# Fitting a minibinder to a DUF695 domain-containing protein

How can a small helical protein cover a surface that mixes oily side chains with charged ones? This site on a DUF695 domain-containing protein from Mycoplasmatota has hydrophobic groups on a helix and a strand, with lysines, arginines and an aspartate around them. Burying the hydrophobic groups releases water, but burying a charge without a partner costs energy.

Target sequence: MDDLVFKKMRVKPGTPGVYLYAPKEYQEMVQNQDFVDFNSQMNPKFIHLFVESKKEYEIRIQEALSIMDDDARLWISYKKSNNKVKYDINRDSFFIFAKKDGLIPNANISLDEEWSCVGFKKSLE

Starting binder, 66 residues: ENPEFDSFDDMLEYFKKQGASEEAIKYLEYLIKESKKDVEDGYEDYEDGIEHVYEMLLIWLKAQQQ

Predicted structure:
């Protein structure tokens, strides 16, 4: 996983951020990059949640929402299904789940061969 | 089968003319606003922005059928 993914996520260098439930590979990658400040004392503007199932989303999403300001961007990564492994989350189902939690999708990117990622902002209605 | 657009204005007028719902038009306007900001900030070029907004709208429309 390459730190160029932060450009795809439209992150300005030095953005205060957090990650939640990230794989080891992501945690190692972020130690050598200047896009997101994961050690900031400021309220995060970049929040990156990882889930492998709908159940994990349901359990974990409230933690992400509790730290998400109205102007923050939430990125949720989920595993890609293929011919061998089928996960119970896909891009289309996230649009439905996220709407119920007051999230508006605004980007969809690939992080690597294992992870897809959807960007969201809070609905202000 | 898939239309191509030269501008965000062309895309917005296309979907209005096709009778897209009020909710779909509001979402498209939101996507256009966010893409213009990304282009202005240098994170993508305008033509890529048009393509990405169109793709996001199609995903959203498909999700509404469920």
């Amino acid at each position: 996983m390459d730190d160029l993914v932060f450009k795809k996520m439209r992150v300005k260098p030095g953005t205060p951020g957090v990650y939640l439930y990230a794989p080891k590979e992501y945690q190692e990658m972020v130690q050598n990059q200047d896009f997101v400040d994961f050690n900031s004392q400021m309220n995060p503007k970049f929040i990156h949640l990882f889930v492998e199932s709908k159940k994990e989303y349901e359990i974990r999403i409230q933690e992400a929402l509790s730290i998400m300001d109205d102007d923050a961007r939430l990125w949720i990564s989920y595993k890609k299904s293929n011919n061998k492994v089928k996960y119970d989350i896909n891009r289309d189902s996230f649009f439905i789940f996220a709407k119920k939690d007051g999230l508006i999708p605004n980007a969809n990117i690939s992080l690597d061969e294992e992870w897809s990622c959807v960007g969201f902002k809070k609905s202000l209605e | 089968e898939n239309p191509e657009f030269d501008s965000f204005d062309d895309m917005l007028e296309y979907f209005k003319k096709q009778g897209a719902s009020e909710e779909a038009i509001k979402y498209l306007e939101y996507l256009i606003k966010e893409s213009k900001k990304d282009v202005e900030d240098g994170y993508e070029d305008y033509e890529d922005g048009i393509e990405h907004v169109y793709e996001m709208l199609l995903i959203w429309l498909k999700a509404q059928q469920q």

Every structure here, and every gain, loss or tie, is computed rather than measured. All mutations are in the binder, and each mutant is built on and compared with the incumbent, the best design so far.

## Y43F

Binder Y43 sits in a loop against target R10, V11 and K12. Suppose someone claims that Y43F, which removes its hydroxyl, impairs recognition. Is that true?

Prediction: Not true; recognition improves, and this mutant becomes the incumbent. F43 keeps the same three neighbours, while binder D41 gains a salt bridge to target K12. The ring appears to do the packing, and it may be easier to bury without the hydroxyl.

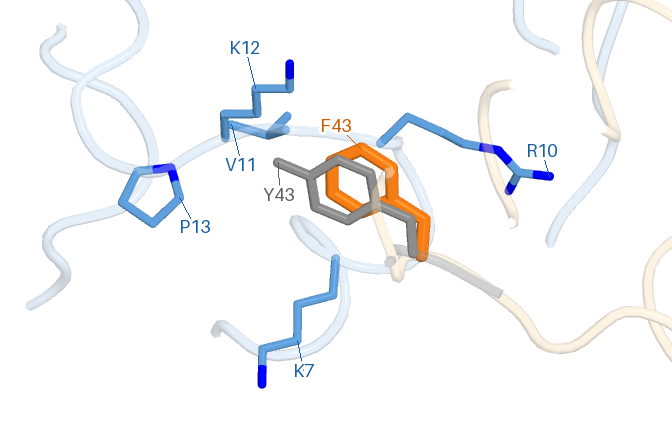
Y43F beside target R10, V11 and K12, with the old side chain gray, the new one orange and the target's residues blue. The close-ups each come from a single predicted structure, whose polar contacts are dashed; the description keeps to bonds found in a majority of the models.

## L31G and D41Y

On the binder's second helix, L31 grazes target P105 and N106, and D41 pairs with target K12. Could L31G with D41Y boost affinity?

Prediction: No, binding likely falls sharply, and the incumbent stays. The mutant cannot be placed on the target with confidence. Glycine may destabilize the helix, and tyrosine cannot supply aspartate's charge, but their effects cannot be separated here.

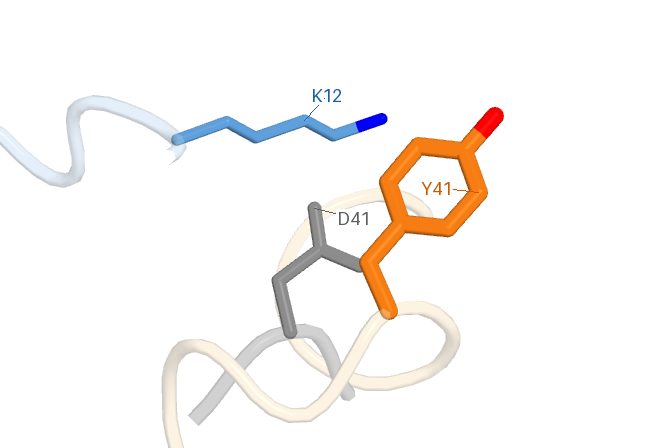
D41Y with target K12.

## Y27M and D38I

Also on the second helix, Y27 rests on target I104 and hydrogen-bonds to the backbone of target P105, while D38 forms a salt bridge with target R10. Would Y27M with D38I hurt the binder's grip?

Prediction: Yes, it would weaken binding greatly, so both are discarded. No reliable bound arrangement emerges. Neither replacement can reproduce the original polar interaction, and either loss could be responsible.

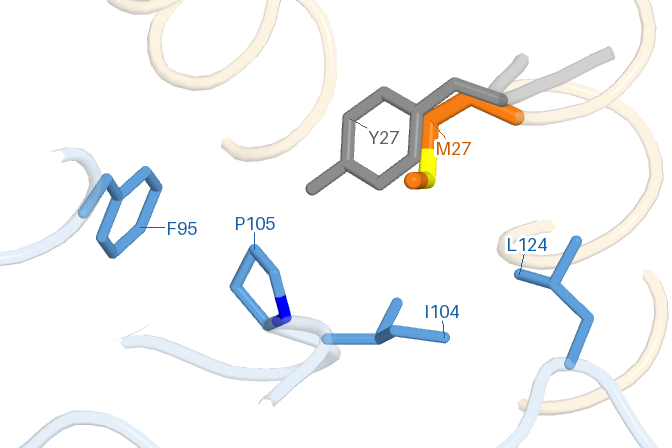
Y27M among target F95, I104, P105 and L124.

## D41K

Binder D41 lies against target K12 and forms a salt bridge with it. Does reversing its charge with D41K do anything to binding?

Prediction: Yes, it weakens binding severely, and D41 is retained. K41 finds no lasting contact with the target. An attraction has probably become a repulsion beside the target's basic loop.

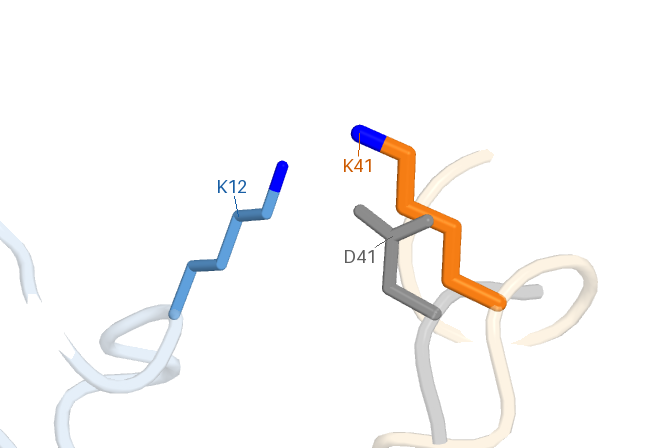
D41K with target K12.

## I59F

On the binder's third helix, I59 touches target R91, D92 and F95. Does the bulkier I59F make the binder less effective?

Prediction: No, it is about equally effective, and I59 stays. F59 still meets target R91 and F95 but loses D92. Either hydrophobic side chain seems able to cover this spot, with no evident reward for extra size.

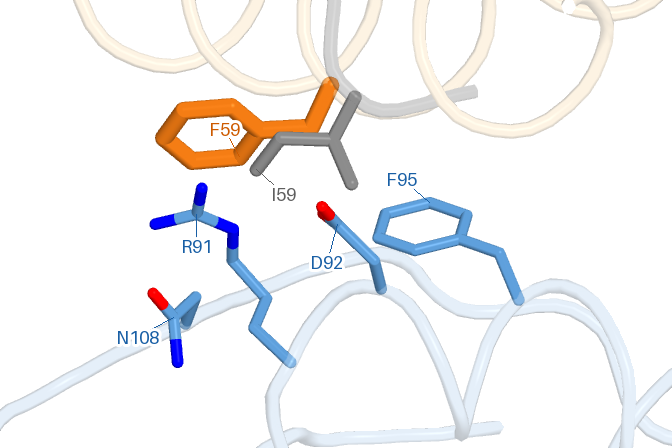
I59F near target R91, D92, F95 and N108.

## Q64F

Binder Q64, near the end of the third helix, only brushes target K99. Would Q64F bind less well than the incumbent?

Prediction: No, it would bind better, and it becomes the incumbent. F64 lies against target F95, I96 and K99, and neighbouring binder A63 now reaches I96 too. The ring probably covers hydrophobic surface that glutamine leaves open, including the carbon chain of the lysine.

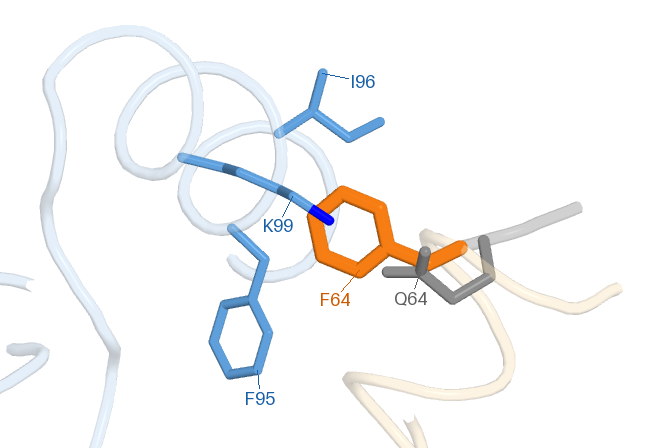
Q64F with target F95, I96 and K99.

## Y30F and E44M

Y30, on the second helix, contacts target I104 and N106 and hydrogen-bonds to the latter. Binder loop residue E44 forms a salt bridge with target R10. Is it true that Y30F with E44M impairs recognition?

Prediction: Not true; recognition improves greatly, and both mutations are carried forward. F30 touches target I104, N106 and K121, whereas M44 only skims R10. Target N106 gains hydrogen bonds from binder E34 and, at its backbone, from binder H52. This rearrangement may outweigh the lost polar contacts, though neither mutation can be credited alone.

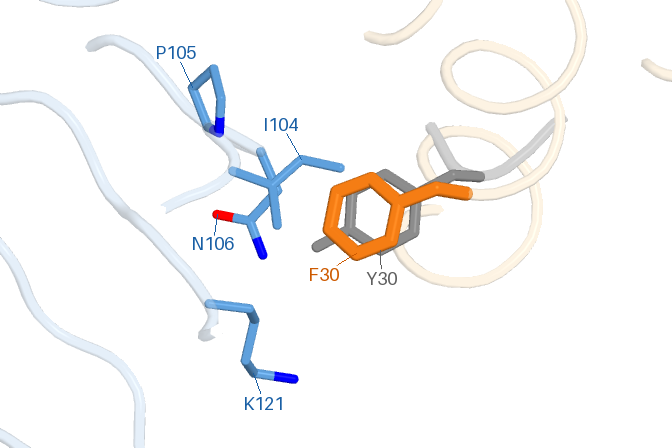
Y30F among target I104, P105, N106 and K121.

## W60Y

W60, on the third helix, leans on target F95. Could W60Y strengthen binding?

Prediction: No, it likely reduces binding, and W60 stays. Y60 makes only glancing contact with target F95 and K99. In this setting, the smaller ring probably covers F95 less fully.

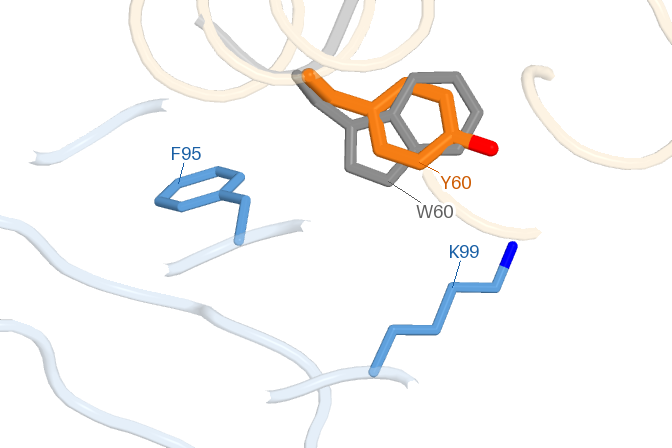
W60Y with target F95 and K99.

## E22P

E22, at the start of the second helix, has no persistent target contact. Would E22P hurt the binder's grip?

Prediction: No, binding should hold steady, and the incumbent is unchanged. P22 also stays clear of the target. Proline is often tolerated in a helix's first turn, where its missing backbone hydrogen matters little.

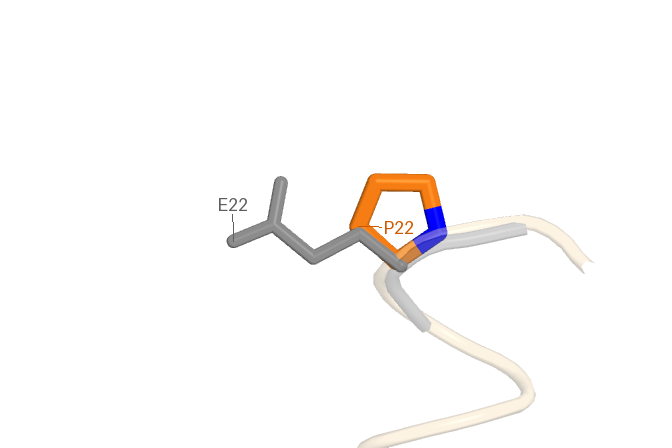
E22P, with no target residue close enough to be drawn.

## W60Y and A63V

On the third helix, W60 contacts target F95 and A63 contacts target D92. Does W60Y combined with A63V affect binding at all?

Prediction: Not really; the pair is neutral and is not adopted. Y60 rests on target F95, and V63 reaches target D92, F95 and I96. Since W60Y alone is unfavorable, valine seems to compensate, perhaps by filling space around F95.

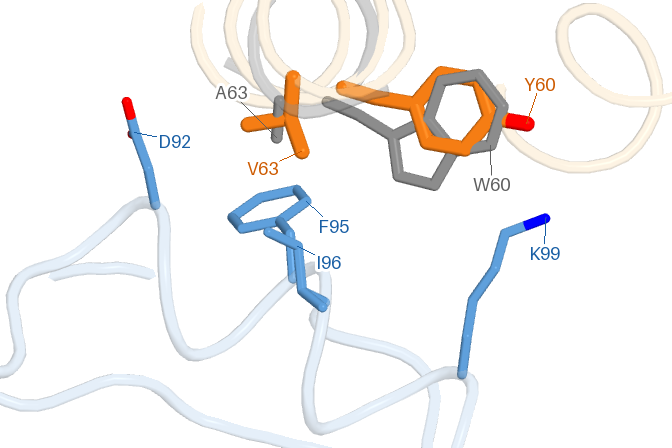
A63V and W60Y near target D92, F95, I96 and K99.

## F30R

Binder F30 lies across target I104, N106 and K121. Does F30R render the binder less effective?

Prediction: Yes, less effective, so F30 remains. R30 keeps target I104 and hydrogen-bonds to the backbone of target K122, but loses the other two contacts. The salt bridge from binder E34 to target K121 also disappears. An uncharged ring probably suits this patch better than a positive charge next to a lysine.

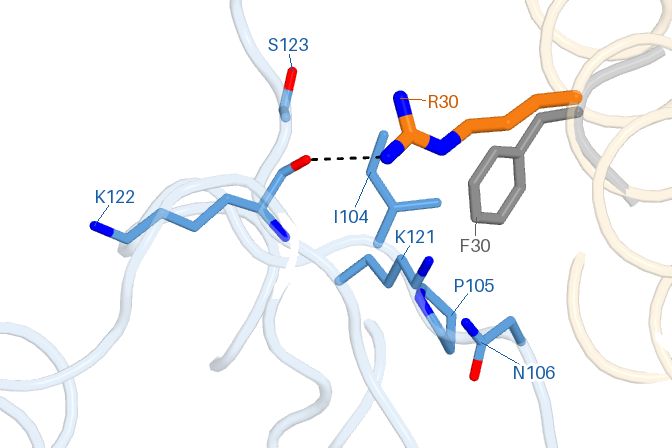
F30R near target I104, N106, K121 and K122.

## L31A and E34G

Binder L31 lightly touches target P105 and N106. One turn along, E34 hydrogen-bonds to target N106 and pairs with target K121. Would L31A with E34G bind less well than the incumbent?

Prediction: Yes, far less well, and neither is kept. Both positions lose their hold on the target, and binder W60 also leaves target F95. Lost polar bonds, reduced packing and a more flexible helix could all contribute; the pair does not reveal which matters most.

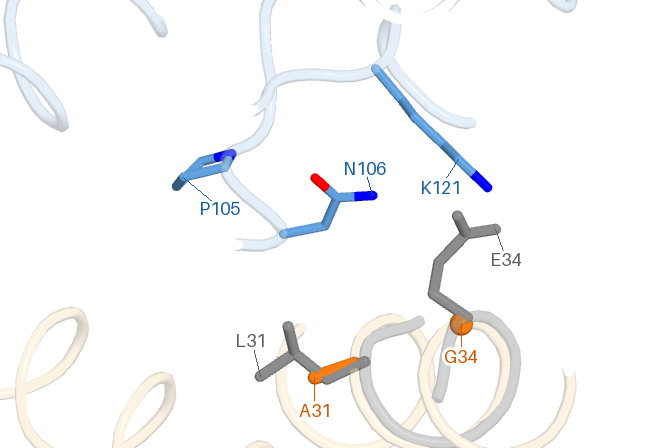
E34G and L31A with target P105, N106 and K121.

## S35T

S35, on the second helix, makes no regular contact with the target. True or false: S35T impairs recognition?

Prediction: False; recognition stays steady, and S35 is retained. T35 does not engage the target either, so its extra methyl group apparently adds nothing to the interface.

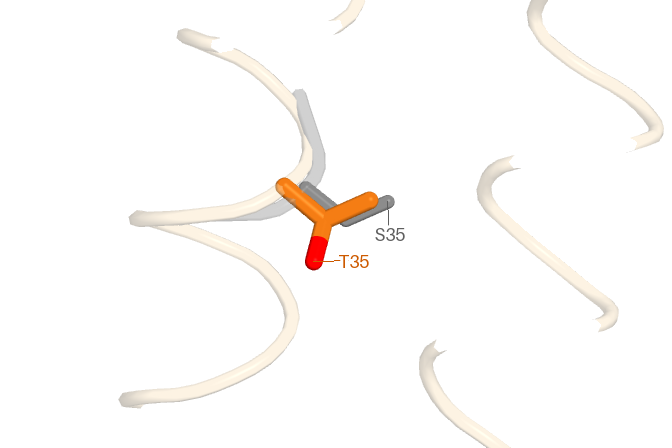
S35T, with no target residue near enough to show.

## F15Y

F15 belongs to the binder's first helix and has no sustained target contact. Could F15Y raise affinity?

Prediction: No, binding likely stays level, and the incumbent stands. Y15 remains off the interface, and the binder seems to accommodate the added hydroxyl.

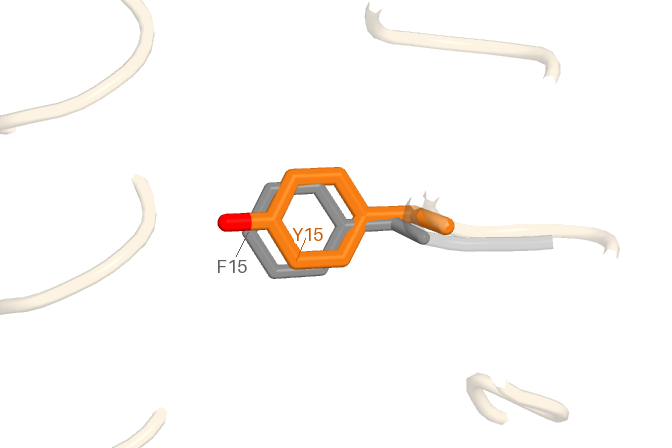
F15Y, with no target residue within drawing range.

## P3K

P3 lies in the binder's N-terminal loop, out of regular contact with the target. Would P3K loosen the binder's grip?

Prediction: No, binding should be much the same, and P3 stays. K3 finds no target partner, and its charge is presumably too remote to matter.

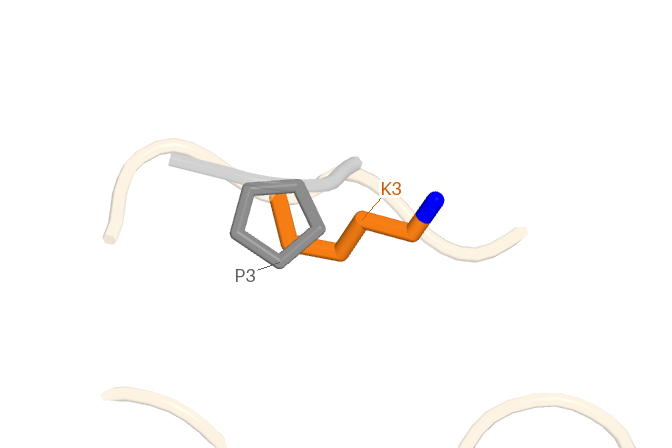
P3K, with no target residue close enough to appear.

## A63V and Q65E

Binder A63 touches target D92, while Q65, in the binder's tail, has no stable target contact. Does A63V with Q65E change binding?

Prediction: Not really; the effect is neutral, and neither is adopted. V63 again reaches target D92, F95 and I96, while E65 stays unengaged. Valine's extra contacts may be redundant when W60 is present, although an offsetting effect of Q65E cannot be excluded.

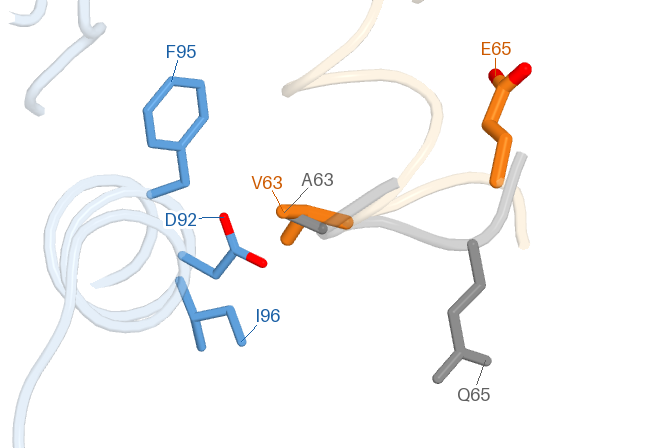
A63V and Q65E, shown with target D92, F95 and I96.

## What this target wants from a binder

The best design carries Y30F, Y43F, E44M and Q64F. It is predicted to bind far better than the starting binder, with a confidently modelled interface.

Final binder: ENPEFDSFDDMLEYFKKQGASEEAIKYLEFLIKESKKDVEDGFMDYEDGIEHVYEMLLIWLKAFQQ

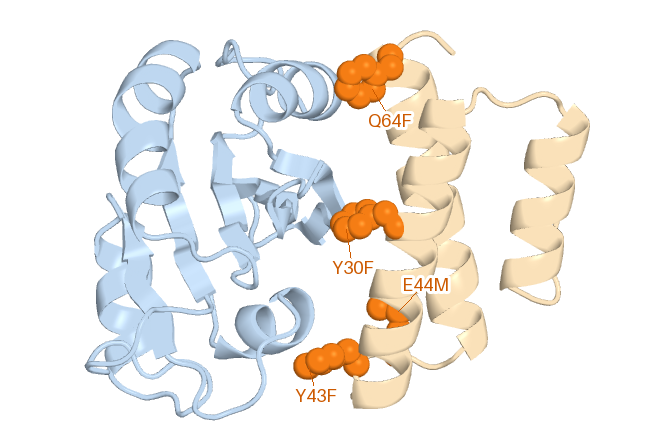
The whole final complex, with the target pale blue, the binder pale orange and side chains that differ from the start as orange spheres.

The predictions favor aromatic cover on three parts of the target. Binder F43 lies on the loop from R10 to K12. Binder Y27 and F30 cover the strand around I104, with F30 adopted only alongside M44. Binder W60 and F64 cover the helix around F95, supported by M56 and by isoleucine or phenylalanine at position 59.

Around these rings, the models favor matched polar partners. Binder D41 pairs with target K12, and the case for that pairing is the most direct. Binder D38 pairs with target R10 and R73, and binder E34 with target K121 and N106, though both are changed only in double mutants. Binder E23 with target K99, binder K62 with target D92, and binder H52 with target R10 and N106 are modelled contacts that no mutant tests directly.

The predictions argue against positive charge at binder positions 30 and 41, and against shrinking W60 without compensation. They also disfavor the paired changes that put glycine into the second helix or remove the polar groups of Y27 and D38. The substitutions at binder positions 3, 15, 22 and 35, all away from the target, leave predicted binding about the same.